# Designing a minibinder for Zymomonas aldolase

How does a small protein grip a surface that offers more charge than grease? This site on Zymomonas aldolase mixes acidic and basic side chains with glycines and a few hydrophobic groups, mostly on helices. A binder must fit that surface while compensating the polar groups it separates from water.

Target sequence: MDIHSSGHRSPHAADSSLSSAASPKTEDLFSREQATLLRFLARRNRLLATWAAEMMHLTPEEADPYTKGFVGAGFEEMDEESIISRLLGDILSANVDVEESQIRAMLDRKSIEAKRQLLGAV

Starting binder, 63 residues: SKKKKKQLRQFRYFTESLFSLFFKILKAEENGSDPSVIEDYASLFFFYLRRFIRFLENVKKSA

Structure prediction before any mutation:
């Protein structure tokens, strides 16, 4: 009611009308689920890129930019077919024989492994 | 020939990879992305560039 009373009214601003904890509760759950999804995708893509770097016999100095870049690219290219196509080209360009089906199987295995690692870390 | 067809496929693979990353860097700069994102794309660009140079040297030797 007294919105523009003298400035001494501010000290009585009880926080009872502020629902800071209650208001963000649903947003907190959504944000945690989104963060969990992002951690899963980053972990999966890192595991997958690490496997590909090993297949290509990359040195550690080569593998670091590859795996870091693959995690970022995975987030921007969410399509699994795009990931498989990229890995196929990368590994074949290193003169390593690989089949698309091998890469698809490895993507599935790294997905399972990533879930296990995140659950085990909790 | 089989060798020439393979070299053309690899040439296309490298050039497409490099152009894709080049445009990702340009987009990230235009969008004001975090510098670490731009650094990651740039590092990957140079990864493919070094491999592309190696590929071109091999094509030159076999020509």
């Amino acid at each position: 009611m007294d919105i523009h009373s003298s400035g001494h009214r501010s000290p009585h601003a009880a926080d009872s009308s502020l629902s800071s904890a209650a208001s963000p509760k649903t947003e907190d759950l959504f944000s945690r689920e989104q963060a969990t999804l992002l951690r899963f995708l980053a972990r999966r893509n890192r595991l997958l890129a690490t496997w590909a770097a090993e297949m290509m016999h990359l040195t550690p100095e080569e593998a670091d930019p590859y795996t870091k870049g693959f995690v970022g690219a995975g987030f921007e290219e969410m399509d699994e077919e795009s990931i498989i196509s990229r890995l196929l080209g990368d590994i074949l360009s290193a003169n390593v024989d690989v089949e698309e089906s091998q890469i698809r199987a490895m993507l599935d295995r790294k997905s399972i492994e990533a879930k296990r690692q995140l659950l085990g870390a909790v | 020939s089989k060798k020439k067809k393979k070299q053309l496929r690899q040439f296309r693979y490298f050039t497409e990879s490099l152009f894709s990353l080049f445009f990702k860097i340009l987009k990230a700069e235009e969008n004001g992305s975090d510098p670490s994102v731009i650094e990651d794309y740039a590092s990957l660009f140079f990864f493919y560039l070094r491999r592309f140079i190696r590929f071109l040297e091999n094509v030159k030797k076999s020509a």

Every structure and every effect on binding here is a computational prediction, not a measurement. Each step mutates the incumbent, the best design so far. Target residues are labelled as such, and all others belong to the binder.

## The two binder helices and their contacts

Problem 1. Tyr13 lies against target Gly89, Asp90 and Ser93, Phe47 against target Leu58 and Tyr66, and Tyr48 against target Arg86 and Asp90. Both binder tyrosines hydrogen-bond to that aspartate. What does p.Tyr13Gln + p.Phe47Arg + p.Tyr48Asn do?

Solution. It is expected to reduce affinity greatly, and no reliable complex emerges. Losing three rings probably removes too much packing, though no single mutation can be blamed.

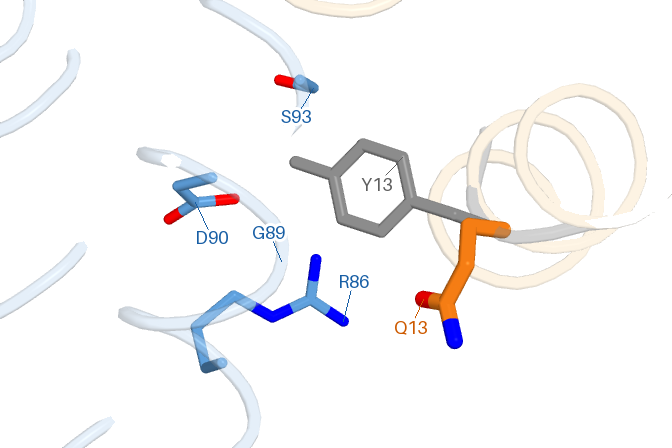
Mutation p.Tyr13Gln laid onto the earlier pose, with the old side chain gray, the new one orange, and target Arg86, Gly89, Asp90 and Ser93 blue. Each close-up shows one of several predicted models, with close polar atoms joined by dashes; some don't hold up in repeat predictions, and the text doesn't count them.

Problem 2. Lys24 forms a salt bridge with target Glu76. How does p.Lys24Trp fare?

Solution. It comes out far behind in the prediction, its placement uncertain. A bulky, neutral indole is presumably a poor substitute for a positive charge beside this acidic loop.

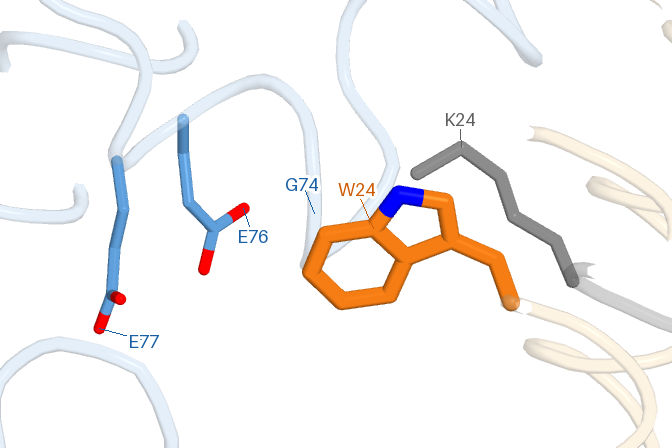
Mutation p.Lys24Trp beside target Gly74, Glu76 and Glu77.

Problem 3. Lys6 grazes target Asn95, Tyr13 bonds to target Asp90, and Lys24 pairs with target Glu76. What follows from p.Lys6Ser + p.Tyr13Met + p.Lys24Met?

Solution. Predicted binding diminishes sharply, with no dependable docking. Methionine can replace neither the hydroxyl nor the charge, and either loss could matter.

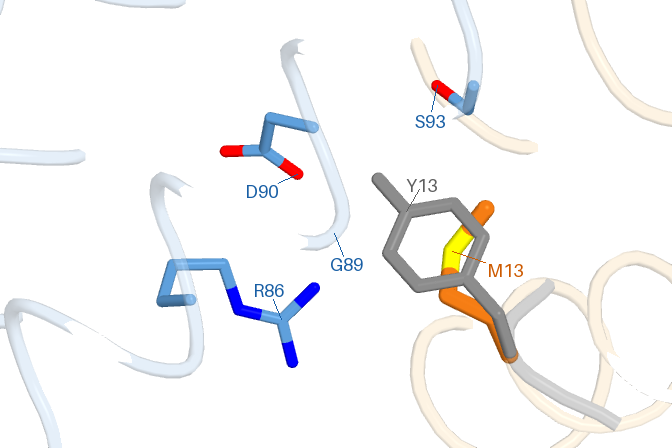
Mutation p.Tyr13Met laid onto the earlier pose, with target Arg86, Gly89, Asp90 and Ser93.

Problem 4. Asp40 just reaches target Lys68. Does removing its charge with p.Asp40Asn matter?

Solution. The variant ranks about level, so the incumbent stays. Asn40 hydrogen-bonds to the backbone of target Ala73 and joins Leu44 against target Phe75, while Arg51 loses its bond to target Ser93. These changes may cancel.

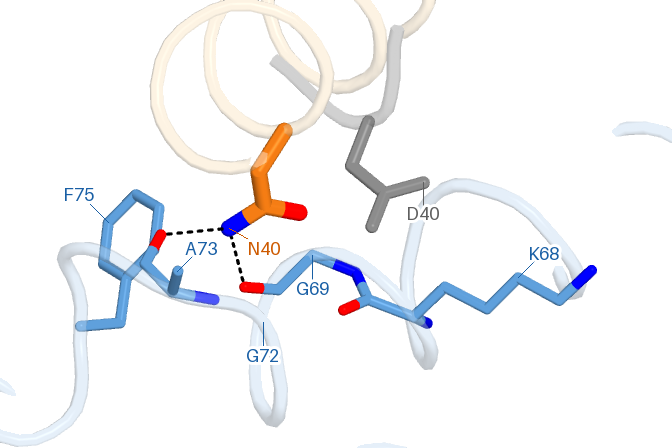
Mutation p.Asp40Asn near target Lys68, Ala73 and Phe75.

Problem 5. Phe47 rests on target Leu58 and Tyr66. What happens when p.Phe47Tyr adds a hydroxyl?

Solution. The result is a much poorer predicted binder that cannot be placed reliably. The hydroxyl may crowd this hydrophobic patch or be buried without a partner.

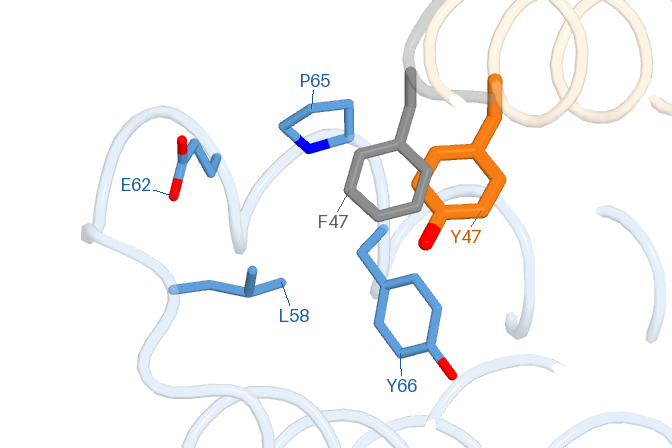
Mutation p.Phe47Tyr with target Leu58, Glu62, Pro65 and Tyr66.

Problem 6. Tyr13 hydrogen-bonds to both the side chain and backbone of target Asp90. What is the effect of p.Tyr13Glu?

Solution. Expected affinity drops steeply, and the binding geometry is unresolved. The likely cause is a carboxylate facing another carboxylate where a donor once sat.

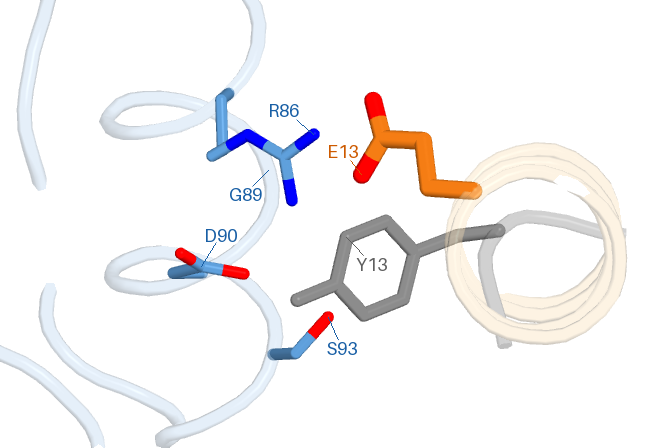
Mutation p.Tyr13Glu beside target Arg86, Gly89, Asp90 and Ser93.

Problem 7. Gln10 brushes target Leu92, Ser93 and Asn95, Phe47 covers target Leu58 and Tyr66, and Arg51 bonds to target Ser93. Where does p.Gln10Thr + p.Phe47Ser + p.Arg51Leu rank?

Solution. It ranks far lower, without a convincing complex. Losing the Phe47 ring is a plausible cause, though the other mutations may contribute.

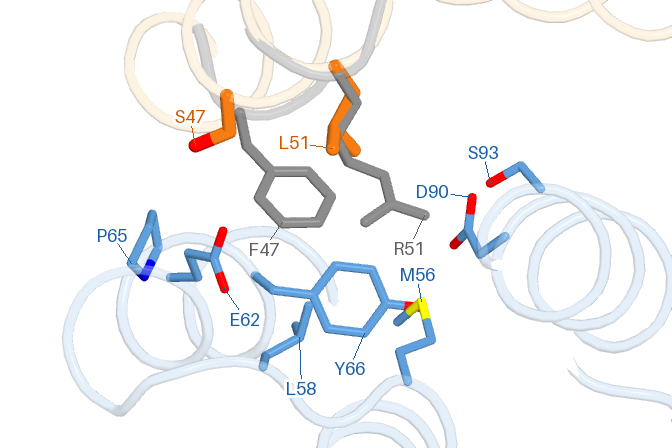
Mutations p.Phe47Ser + p.Arg51Leu laid onto the earlier pose, with target Leu58, Glu62, Tyr66 and Ser93.

Problem 8. Tyr13 spans target Gly89, Asp90 and Ser93. How does the smaller ring of p.Tyr13His compare?

Solution. It is expected to enhance affinity, and this variant becomes the incumbent. His13 keeps both hydrogen bonds to target Asp90 and still lies on target Gly89, but leaves target Ser93. Gln10 now meets that serine and bonds to the backbone of target Leu92. Leu44 reaches target Phe75, and Arg51 loses its serine bond. A compact ring that still donates a hydrogen bond may let neighbouring residues settle closer.

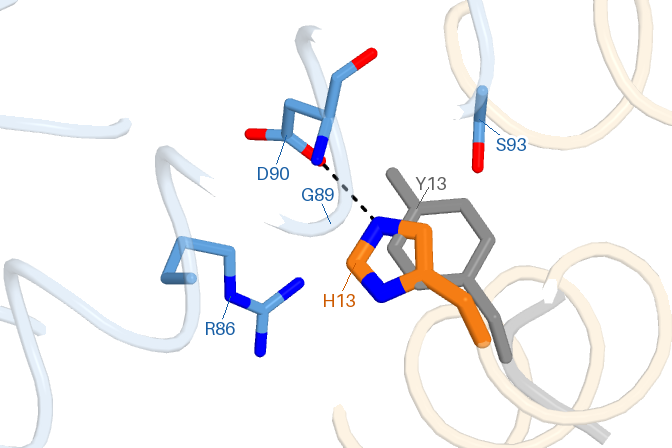
Mutation p.Tyr13His with target Arg86, Gly89, Asp90 and Ser93.

Problem 9. His13 bonds to target Asp90 and Tyr41 to the backbone of target Gly74, while Phe47 touches target Leu58, Glu62 and Tyr66. What comes of p.His13Tyr + p.Tyr41Trp + p.Phe47Tyr?

Solution. The combination is predicted to diminish binding severely, leaving no trustworthy arrangement. It undoes step 8 and repeats step 5, so the tryptophan need not be responsible.

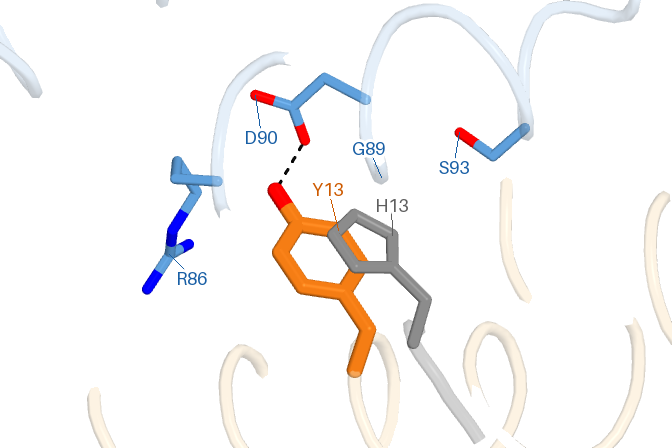
Mutation p.His13Tyr near target Arg86, Gly89, Asp90 and Ser93.

## Along the target helix from Glu62 to Ala73

Problem 10. Thr15 has no consistent target contact, Leu44 leans on target Tyr66, Gly69 and Phe75, and Arg51 now forms a salt bridge with target Glu62. What does p.Thr15Val + p.Leu44Gly + p.Arg51Met do?

Solution. It is predicted to boost binding, and all three mutations enter the incumbent. Val15 stays off the interface, Gly44 skims target Pro65 and Gly69, and Met51 lies against target Glu62. Tyr41 gains packing against target Gly72, as does Lys24 against target Ala73, and Gln10 switches its backbone partner from target Leu92 to target Ser93. Less bulk at position 44 might let the helices approach, but no mutation's share is isolated.

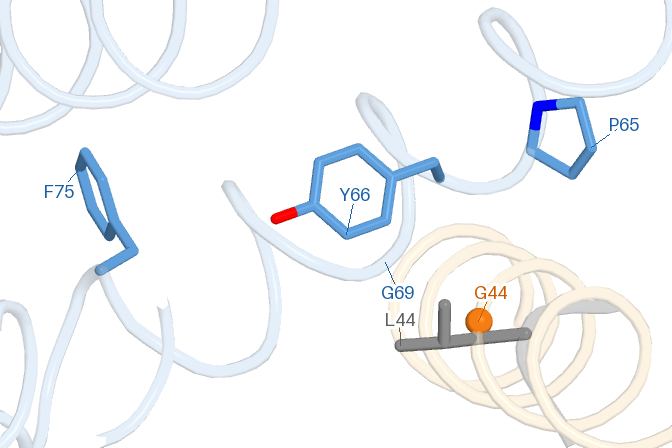
Mutation p.Leu44Gly opposite target Pro65, Tyr66, Gly69 and Phe75.

Problem 11. Tyr41 sits on target Gly72 and Ala73. What if p.Tyr41Phe removes its hydroxyl?

Solution. Predicted binding hardly moves, and the incumbent remains. Phe41 keeps both contacts, although Lys24 leaves target Ala73. The ring seems to do the work here.

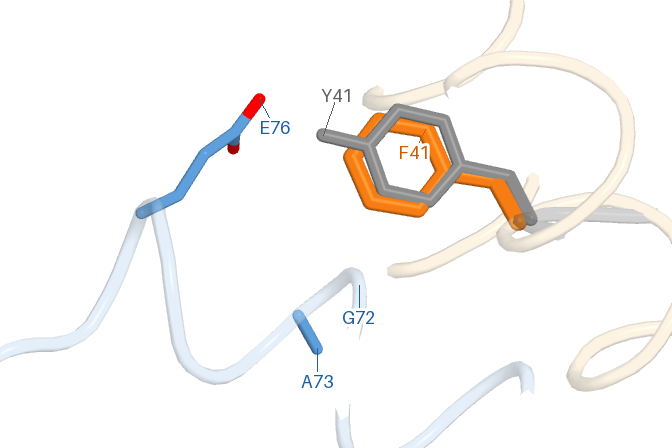
Mutation p.Tyr41Phe beside target Gly72, Ala73 and Glu76.

Problem 12. Gln10 bonds to target Ser93 and Asn95, Asp40 grazes target Lys68 and Gly69, and Phe47 nestles among target Leu58, Glu62, Pro65 and Tyr66. How does p.Gln10Met + p.Asp40Tyr + p.Phe47Ile fare?

Solution. It falls far behind in the prediction, with no settled position. Lost hydrogen bonds, added bulk and the missing Phe47 ring are all possible causes.

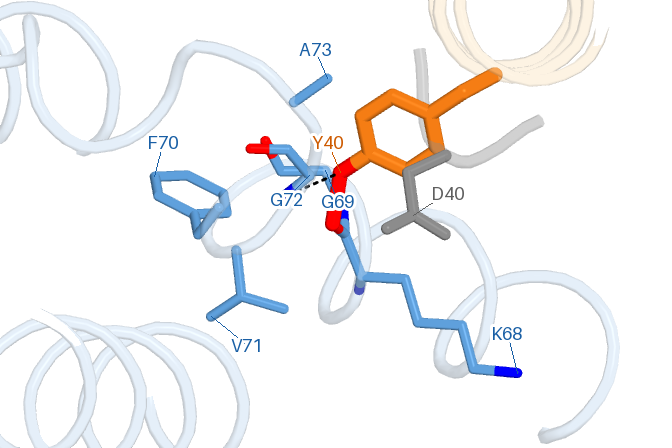
Mutation p.Asp40Tyr alongside target Lys68 through Ala73.

Problem 13. Phe47 touches acidic target Glu62 as well as three more hydrophobic neighbours. Does p.Phe47Arg suit that mixture?

Solution. It makes a far poorer predicted binder, with no credible docking. Any attraction to the glutamate apparently cannot repay the loss of a flat, nonpolar ring.

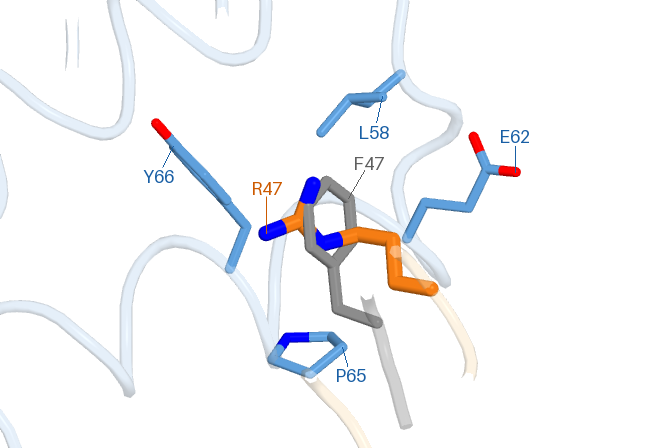
Mutation p.Phe47Arg among target Leu58, Glu62, Pro65 and Tyr66.

Problem 14. Met51 rests against target Glu62. What does the branched side chain of p.Met51Ile change?

Solution. It is expected to reduce affinity. Ile51 scarcely reaches the glutamate, suggesting that methionine's length and flexibility matter more than hydrophobicity alone.

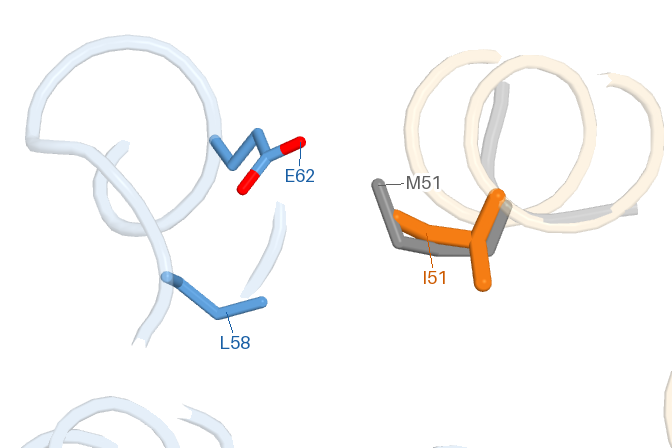
Mutation p.Met51Ile near target Leu58 and Glu62.

## Target Asp90 and the interface edges

Problem 15. Asp40 skims target Lys68 and Gly69, Ser43 meets target Pro65, and Tyr48 covers and bonds to target Asp90. Where does p.Asp40Pro + p.Ser43Thr + p.Tyr48Arg rank?

Solution. It ranks much lower, and its placement is unreliable. Proline may disturb the binder's second helix, and arginine may fit worse than tyrosine despite its complementary charge.

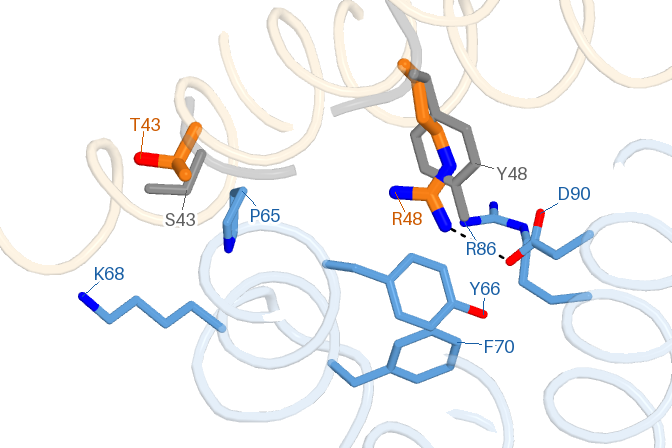
Mutations p.Ser43Thr + p.Tyr48Arg with target Pro65, Tyr66, Arg86 and Asp90.

Problem 16. Phe14 touches target Ser93, Phe47 fills the patch around target Tyr66, and Tyr48 bonds to target Asp90. What follows from p.Phe14Arg + p.Phe47Ala + p.Tyr48Asn?

Solution. Predicted affinity falls greatly, and the binder shifts. Arg14 forms a salt bridge with target Asp90 and bonds to the backbone of target Arg86, close to that residue's like charge. Ala47 retains only target Pro65, while Asn48 bonds to target Gly69 and Arg86. Asp40 and Met51 gain contacts as Lys6 and Gln10 lose some. The new polar pairings apparently cannot replace the original fit.

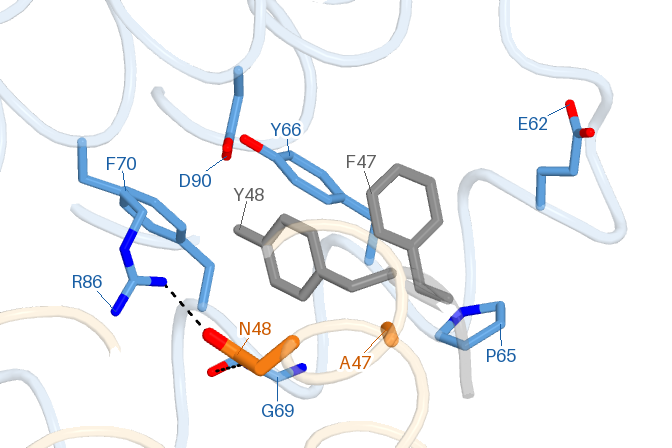
Mutations p.Phe47Ala + p.Tyr48Asn with target Pro65, Tyr66, Gly69, Arg86 and Asp90.

Problem 17. Gln10 hydrogen-bonds to target Asn95 and the backbone of target Ser93. Does a charge from p.Gln10Lys matter?

Solution. The prediction is essentially unchanged, so Gln10 stays. Lys10 still touches the serine and bonds to the asparagine, but the backbone bond disappears, as does the bond from Lys6 to target Asn95. This edge seems to accept either long polar side chain.

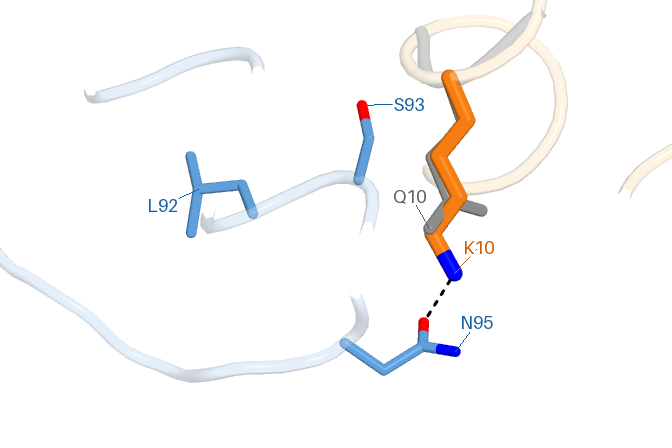
Mutation p.Gln10Lys beside target Leu92, Ser93 and Asn95.

Problem 18. Asp40 lightly contacts target Lys68 and Gly69. How does p.Asp40Asn fare in this incumbent?

Solution. It ranks about the same and is not kept. Asn40 rests on target Gly72, a peripheral contact that seems to add little.

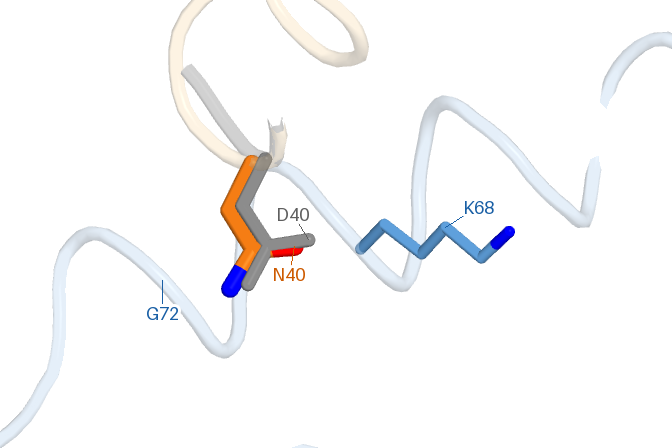
Mutation p.Asp40Asn near target Lys68 and Gly72.

## The whole interface

The best design comes from step 10 and carries p.Tyr13His + p.Thr15Val + p.Leu44Gly + p.Arg51Met. It is a far better predicted binder than the start, with a confidently modelled interface.

Final sequence: SKKKKKQLRQFRHFVESLFSLFFKILKAEENGSDPSVIEDYASGFFFYLRMFIRFLENVKKSA

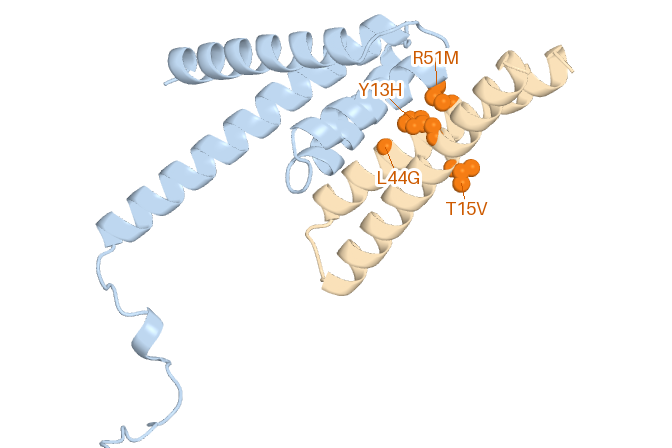
The final complex, with the target pale blue, the binder pale orange, and side chains that differ from the start as orange spheres.

On the binder's first helix, the predictions favor a compact ring that donates a hydrogen bond at position 13, facing target Asp90, with histidine ahead of tyrosine. They also favor keeping Lys24 by the acidic loop, where it ends up paired with target Glu77. Position 10 accepts glutamine or lysine.

On the second helix, they favor phenylalanine at 47 against target Leu58, Pro65 and Tyr66, an aromatic ring at 41, and a long, flexible side chain at 51. Glycine at 44 and keeping Tyr48 against target Asp90 are supported only by combined mutations. Position 40 takes aspartate or asparagine.

The predictions argue against an acid at 13, tryptophan at 24, isoleucine at 51, a hydroxyl or charge at 47, and trading several aromatic contacts for polar ones.